An asparagine in a short loop, just past the end of a helix, sat at the heart of this binding site. It belonged to our target, the sulfurtransferase TusD homolog from Haemophilus influenzae, and facing it was an antibody Fv.

Here is the target: MRYVIAVKSPIYGKQGAFLAYQFAESLIKKEHEISQIFFFQDGVSNGNALVYPANDEVNLQKHWQMFSITYNVPLHLCVAASQRRGVVDNLTTPTTAHYNLAEGFTIAGLGEFIAASLNADRVITL

And here is the starting antibody: VH: QVQLVQSGAEVKKPGASVKVSCKAFGYTFTDYNIHWVRQAPGQGLEWVGWINPDVGYKRYAQKFQGRVTMTRDTSISTAYMELSRLRSDDTAVYYCARTNLLPGFALDSWGQGTMVTVSS VL: DIQMTQSPSSVSASVGDRVTIACQASQYISNYLNWYQQRPGKAPQLLIYKASSLQSGVPSRFSGSGSGTDFTLTINSLQPEDFATYYCQQSYGVHYTFGGGTKLEIK

Backbone model:
Amino acid sequence: MRYVIAVKSPIYGKQGAFLAYQFAESLIKKEHEISQIFFFQDGVSNGNALVYPANDEVNLQKHWQMFSITYNVPLHLCVAASQRRGVVDNLTTPTTAHYNLAEGFTIAGLGEFIAASLNADRVITL
Amino acid sequence: QVQLVQSGAEVKKPGASVKVSCKAFGYTFTDYNIHWVRQAPGQGLEWVGWINPDVGYKRYAQKFQGRVTMTRDTSISTAYMELSRLRSDDTAVYYCARTNLLPGFALDSWGQGTMVTVSS
Amino acid sequence: DIQMTQSPSSVSASVGDRVTIACQASQYISNYLNWYQQRPGKAPQLLIYKASSLQSGVPSRFSGSGSGTDFTLTINSLQPEDFATYYCQQSYGVHYTFGGGTKLEIK
């Protein structure tokens, strides 16, 4: 089956994003397809390069990046949630701007998520 | 500097098999997927499949299912593509290429190509 | 599989010209569309990834646009080294596919 996974949990400090990652791995092991992982609300912190794990936490961002490359699964951050939470993707403006979007992640609009969801068999949140 | 170096040209008869190698230099081999793409003389590019060198996960184009096997040896940073039951229309240059970490899963580094000629 | 249709199949142009190459997907691919340049006798080289992002070292005269199903590569002010074959490639599906190629020839 083809899935879209939506993640609203922050990368660290709660277990929701790690559980979403484990669920994504289980889908691949059962030979399902994942067309994208969509991070929204507090979930956009999963793509913030300036957020670091505590010493006793796994580096979940690296796990997402390796998962994405290994299984060819896009990692999309909601544009509105990213703007509200200070996740910035590039230096396209004439002024010098700081950016903190982690490598391998893309800021995308809700329309991209809806299009992927309409072409999926299942949409799972969290 | 990232470099992919492929094995030399091969001449095969119909029905035989060929195994092309692709050795990686200048990066951590297990961190990036390796794709195989072929090009028949005077023709366009055709995707054959890819392998993840770390866990060995693979995807093949439908056209090659049952005839292609992709493997790797992480101890020598080398990927392999084996194509069996060769036909004359398998005559092509076979490229290996690496996926980058950039969004879009683009093929940012390519081997020099390996000519495989299938003739009776 | 997702079919990629490139047009035109060939184009003749002069140094300094502006050339536009089209690529159309048979279904929605978001902006997961890459462009490659291949000079005769050479391996392909990445020009543009994710529809519009220039690969490191690629001259700014190259640009890409589009999303969904319709994509365009534009070359402003052609240089002699730009005469080559150009391929689009989608990376949205589980199986990648290339367009048929566009050969850019000197007029």

Every structure and every effect on binding that I'll describe was computed, not measured. Numbering runs sequentially along each chain. I'll call antibody residues heavy or light, and the rest belong to the target.

That asparagine, Asn72, began with a hydrogen bond to light Tyr96, while heavy Phe105 lay across it, Val73 and Pro74. The heavy chain also covered Ile69 through Tyr71, and the light chain reached His76 and Glu112.

Round one tried light N31S, at a CDR-L1 asparagine with no steady partner. Due to this replacement, the predicted interaction was reinforced, and it was kept. The serine only grazed Glu112, which hardly explained the gain.

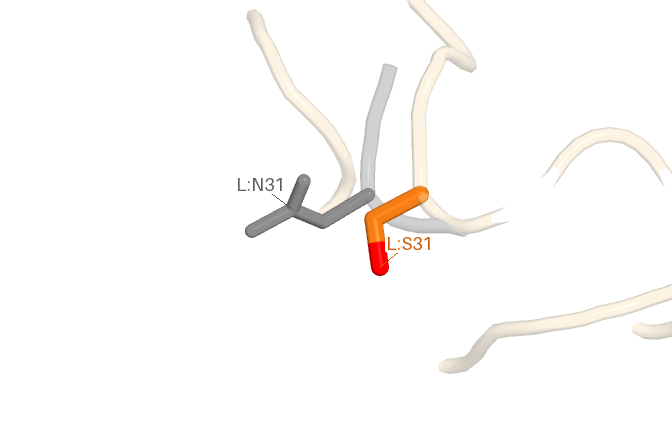
Light N31S has no target residue near enough to draw; in these close-ups, old side chains are gray, new ones orange and target residues blue. Throughout, dashed lines are the polar contacts of just the one model drawn; the text goes by what most predictions agree on, which may be fewer bonds.

Round two brought heavy L101V + light V94S. The CDR-H3 leucine had rested on Ile69, and the CDR-L3 valine had brushed Glu33 and Tyr71. Relative to the running best, the pair made a better predicted binder, and both stayed. Heavy Val101 held Ile69 with less bulk, and light Ser94 offered its hydroxyl to Glu33 in a hydrogen bond. Either could have helped.

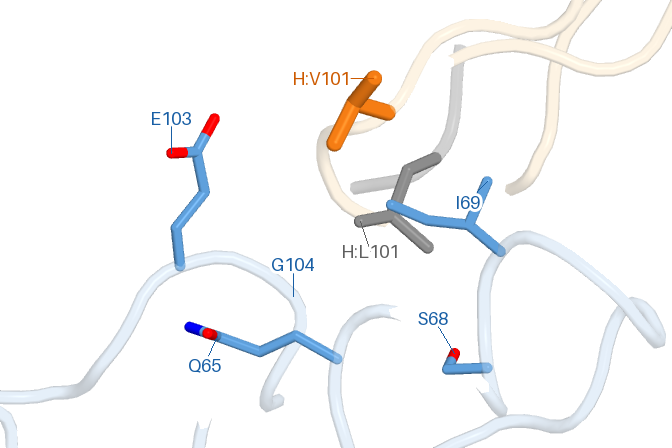
Heavy L101V is shown with target Gln65, Ser68, Ile69, Glu103 and Gly104.

In round three, heavy P103T replaced a CDR-H3 proline that just reached Thr106. The prediction: a better binder, and the new running best. The threonine found no steady partner, but heavy Trp50 now leaned on Asn72. Proline restricts the backbone, so removing it may have let the loop settle.

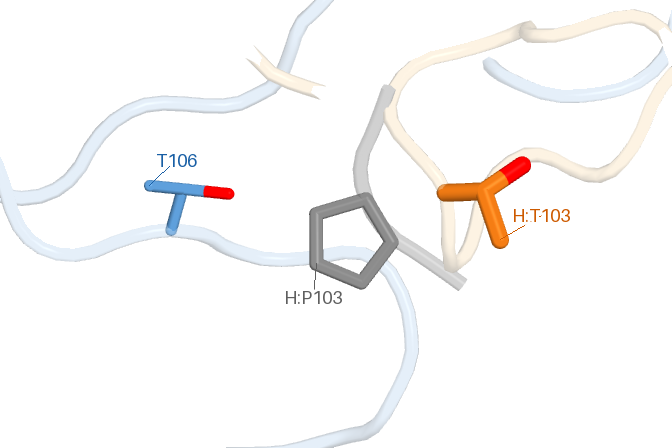
Heavy P103T is shown with target Thr106.

Round four tested heavy L102Q next door, where leucine lay against Glu103. Computationally, this variant bound comparably to the running best and was set aside. Glutamine skimmed Glu103 and Gly104, and heavy Asn33 lost a hydrogen bond to the Thr70 backbone. A polar neighbor for the glutamate apparently offered no net benefit.

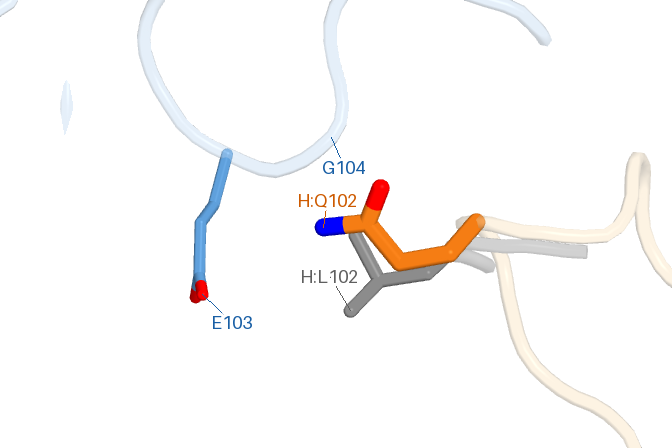
Heavy L102Q appears beside target Glu103 and Gly104.

Round five combined heavy V101I + light S94V, changing a valine that touched Ile69 and Gly104 and the serine bonded to Glu33. The predicted outcome was likely looser binding, so neither was kept. Isoleucine additionally reached Ser68, light Val94 met Glu33 without a hydrogen bond, and heavy Trp50 left Tyr71. Extra bulk or the missing bond could have been responsible.

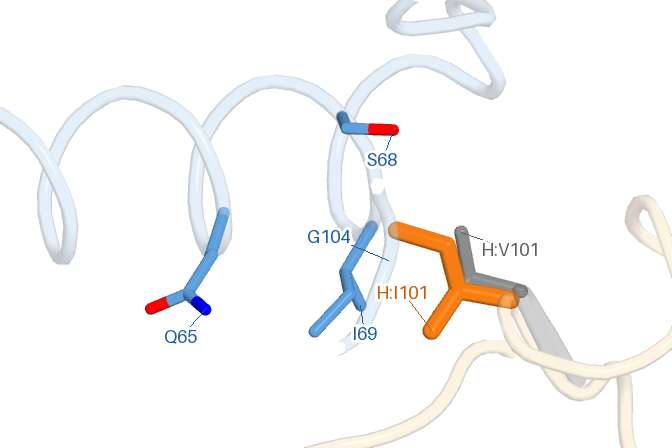
Heavy V101I appears with target Gln65, Ser68, Ile69 and Gly104.

Round six, heavy N52G, removed a CDR-H2 side chain that rested on Thr70. Due to this change, the modelled interaction was undermined, and asparagine stayed. Glycine scarcely reached Thr70. Although heavy Pro53 moved against that residue, heavy Asn33 lost its bond there and heavy Trp50 left Asn72, suggesting that the asparagine had helped position its neighbors.

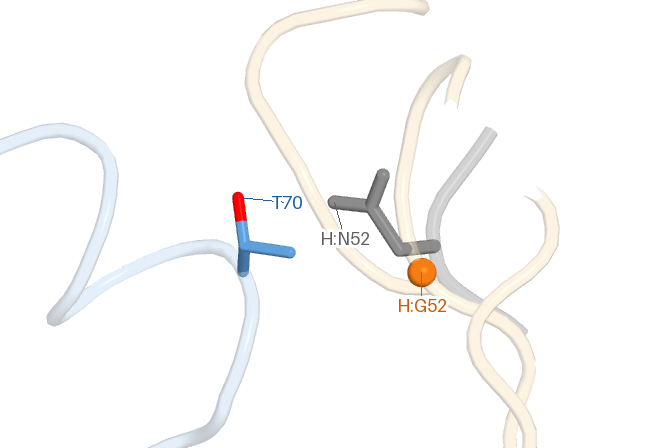
Heavy N52G is shown with target Thr70.

Round seven tried heavy N52Y + heavy F105E, replacing that same asparagine and the CDR-H3 phenylalanine covering Asn72 through Pro74. Relative to the running best, this made a far poorer predicted binder, which was dropped. The complex could not be placed reliably, so there were no contacts to interpret. A charge against Val73 and Pro74, or crowding at Thr70, might each have been costly.

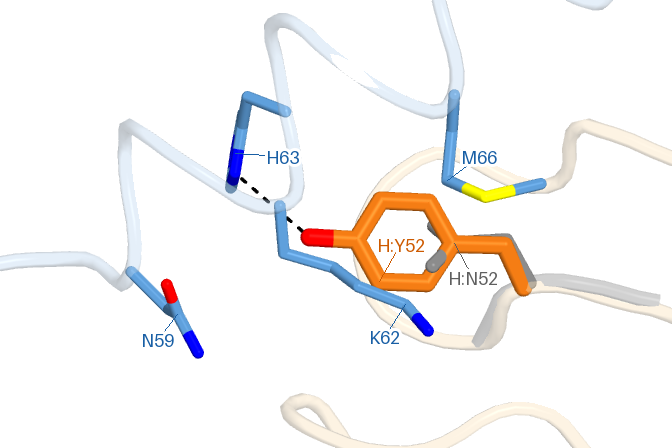
Heavy N52Y is shown with the old binder laid onto the new pose, near target Asn59, Lys62, His63 and Met66.

Round eight paired heavy L102Q + heavy T103L, where the leucine touched Glu103 and the threonine had no regular contact. The prediction: a slightly better binder, and both were carried forward. Glutamine lay against Glu103, while the new leucine found no steady partner. Since glutamine alone had been neutral, the small gain probably needed heavy Leu103, perhaps through loop shape.

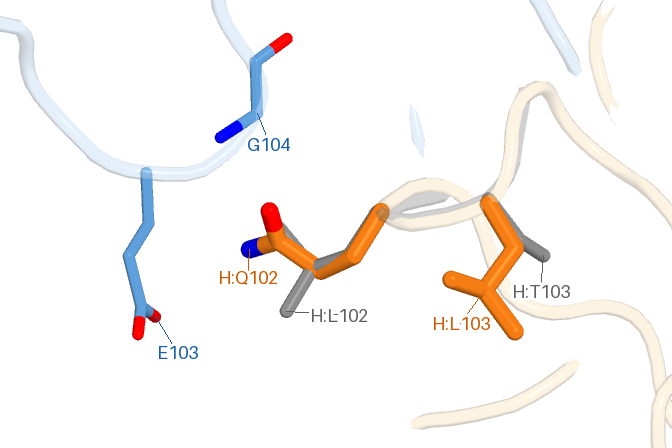
Heavy L102Q + heavy T103L appear with target Glu103 and Gly104.

Round nine made heavy V101L + heavy Q102S, at residues resting on Ile69 and Glu103 respectively. Computationally, this variant bound unfavorably compared with the running best and was discarded. Leucine touched Ile69 and Gly104, while serine only grazed Glu103. The first may have been too long, or the second too short.

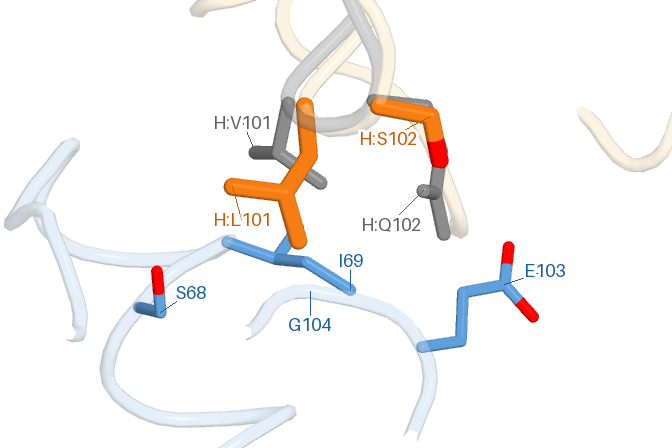
Heavy V101L + heavy Q102S appear with target Ser68, Ile69, Glu103 and Gly104.

Round ten, heavy D31G + heavy D54H, replaced aspartates in CDR-H1 and CDR-H2 that brushed Ile69 and Met66. Predicted binding was likely on par with the running best, which stood. Both new residues made the same glancing contacts, so those charges seemed to matter little.

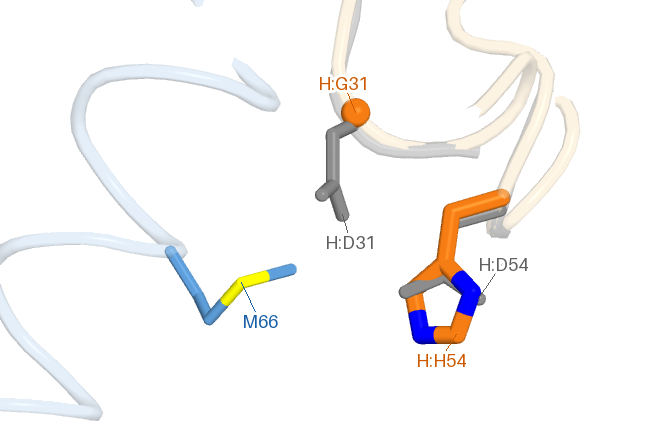
Heavy D31G + heavy D54H are shown with target Met66.

Round eleven took heavy D31G alone, at the fringe of Ile69. With this replacement, the computed interaction was undisturbed, and it was not adopted. Glycine still brushed Ile69. Elsewhere, heavy Arg59 gained a salt bridge to Glu31 and light Gln27 lost a hydrogen bond to Arg2, possibly an even trade.

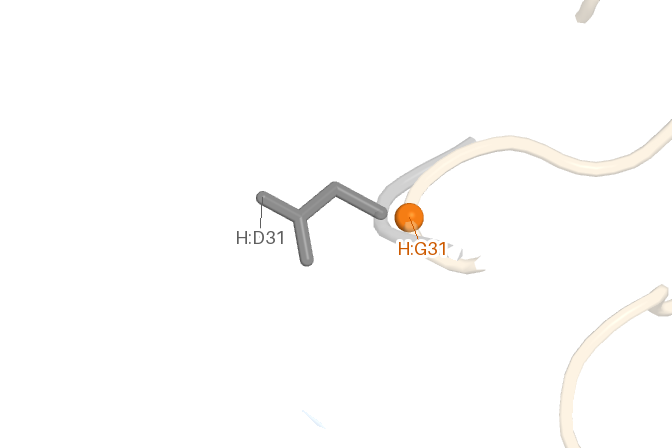
Heavy D31G is shown with no target residue close enough to draw.

Round twelve tried heavy H35K, at a CDR-H1 histidine without a steady contact. Relative to the running best, it made an equivalent predicted binder, so histidine stayed. Lysine just reached Asn72, presumably too lightly to matter.

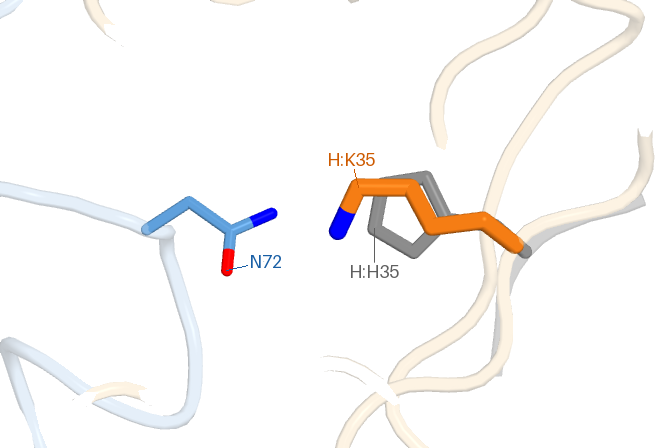
Heavy H35K appears beside target Asn72.

In round thirteen, light G93Q added a side chain to a CDR-L3 position with no regular target contact. The prediction: a worse binder, so glycine was retained. Glutamine grazed Arg2 and Asn72, but light Tyr28 lost packing and a hydrogen bond with Glu112, and heavy Trp50 left Asn72. The added bulk may have nudged the interface out of register.

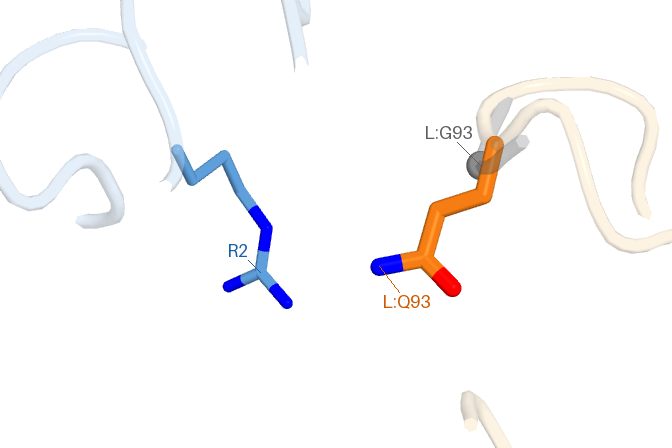
Light G93Q is shown with target Arg2.

Round fourteen isolated heavy Q102S, where glutamine lay on Glu103. Computationally, it bound comparably to the running best and was not kept. Serine hydrogen-bonded to Glu103. Its being tolerated here pointed to heavy Leu101 as the likelier cause of the loss in round nine.

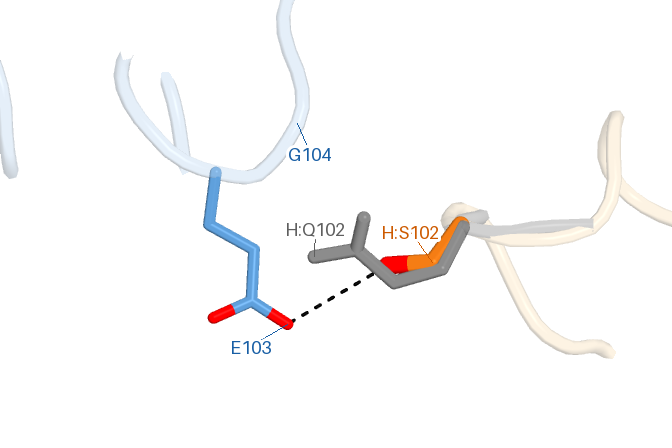
Heavy Q102S appears with target Glu103 and Gly104.

Round fifteen, heavy T99G, removed a CDR-H3 threonine that skimmed Asn72. Modelled binding was likely level with the running best, which remained in place. Glycine had no steady contact, so that faint touch appeared dispensable.

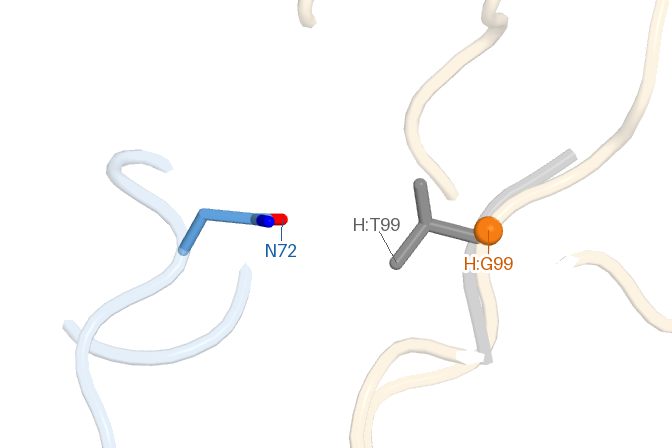
Heavy T99G is shown with target Asn72.

Round sixteen tested heavy D31Y, again at the aspartate brushing Ile69. This replacement left the predicted interaction undisturbed and was passed over. Even a large ring only grazed Ile69, as glycine had, consistent with a tolerant position on the rim.

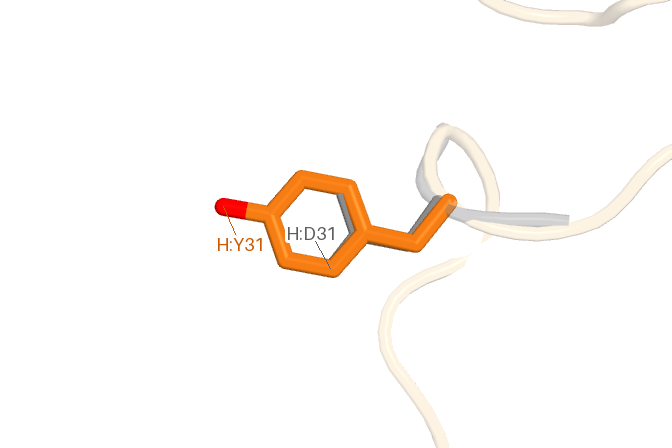
Heavy D31Y appears with no target residue near enough to draw.

Round seventeen joined heavy T99A + light S31N, changing the threonine near Asn72 and a serine that by now had no steady partner. Relative to the running best, the pair made an equivalent predicted binder and was left behind. Neither new residue held a target contact. Undoing round one thus carried no evident cost here, so either the serine's benefit depended on its surroundings or the alanine offset its loss.

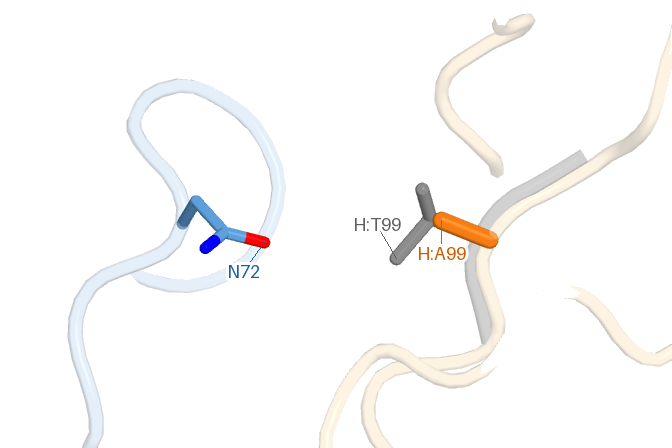
Heavy T99A is shown with target Asn72.

Round eighteen tried light S94V alone, at the serine hydrogen-bonded to Glu33. Computationally, this variant bound comparably to the running best, and serine stayed. Valine simply rested against Glu33. The hydrogen bond therefore looked optional, making heavy position 101 the likelier source of both the gain in round two and the loss in round five.

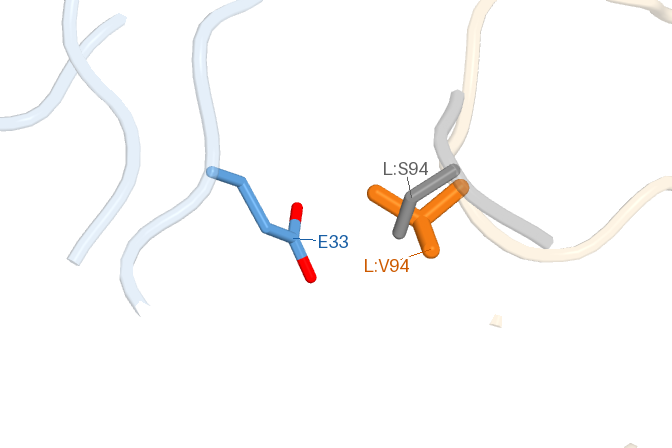
Light S94V appears beside target Glu33.

The overall best was therefore the design from round eight, carrying heavy L101V + heavy L102Q + heavy P103L + light N31S + light V94S. It was predicted to bind far better than the start, with a confidently modelled interface.

Here is its sequence: VH: QVQLVQSGAEVKKPGASVKVSCKAFGYTFTDYNIHWVRQAPGQGLEWVGWINPDVGYKRYAQKFQGRVTMTRDTSISTAYMELSRLRSDDTAVYYCARTNVQLGFALDSWGQGTMVTVSS VL: DIQMTQSPSSVSASVGDRVTIACQASQYISSYLNWYQQRPGKAPQLLIYKASSLQSGVPSRFSGSGSGTDFTLTINSLQPEDFATYYCQQSYGSHYTFGGGTKLEIK

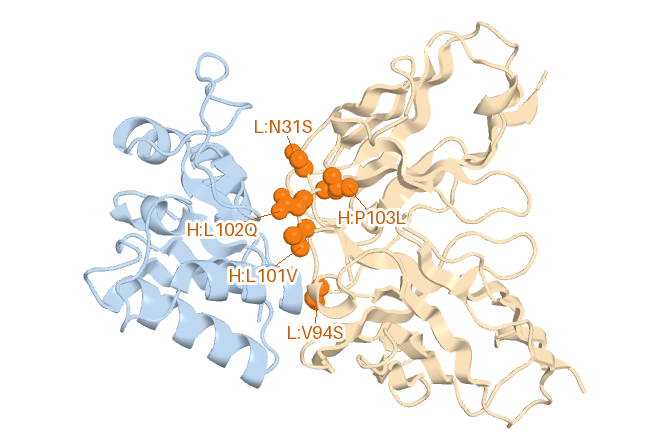
The whole final complex is shown with the target pale blue, the binder pale orange and the side chains that differ from the start as orange spheres.

So what did this target want? The predictions favored aromatic side chains around the helix end and its loop: heavy Trp50 and heavy Tyr57 on Tyr71, heavy Phe105 across Asn72 through Pro74, and light Tyr32 on Pro74 and His76. Polar partners accompanied them, with heavy Asn52 against Thr70, heavy Asn33 bonding to the Ile69 and Thr70 backbone, and light Tyr96 bonding to Asn72. Farther out, light Tyr28 and light Ser30 hydrogen-bonded to Glu112, and heavy Arg59 paired with Glu33. Most of these were never varied, so their importance was inferred from contacts.

Among the positions tested, the predictions favored a compact valine at heavy 101 against Ile69, and threonine or leucine over proline at heavy 103. They tolerated variety at heavy 31, 99 and 102 and at light 94. They disfavored designs with a larger side chain at heavy 101, glutamine at light 93 or glycine at heavy 52, and above all the combination of tyrosine at heavy 52 with glutamate in place of heavy Phe105.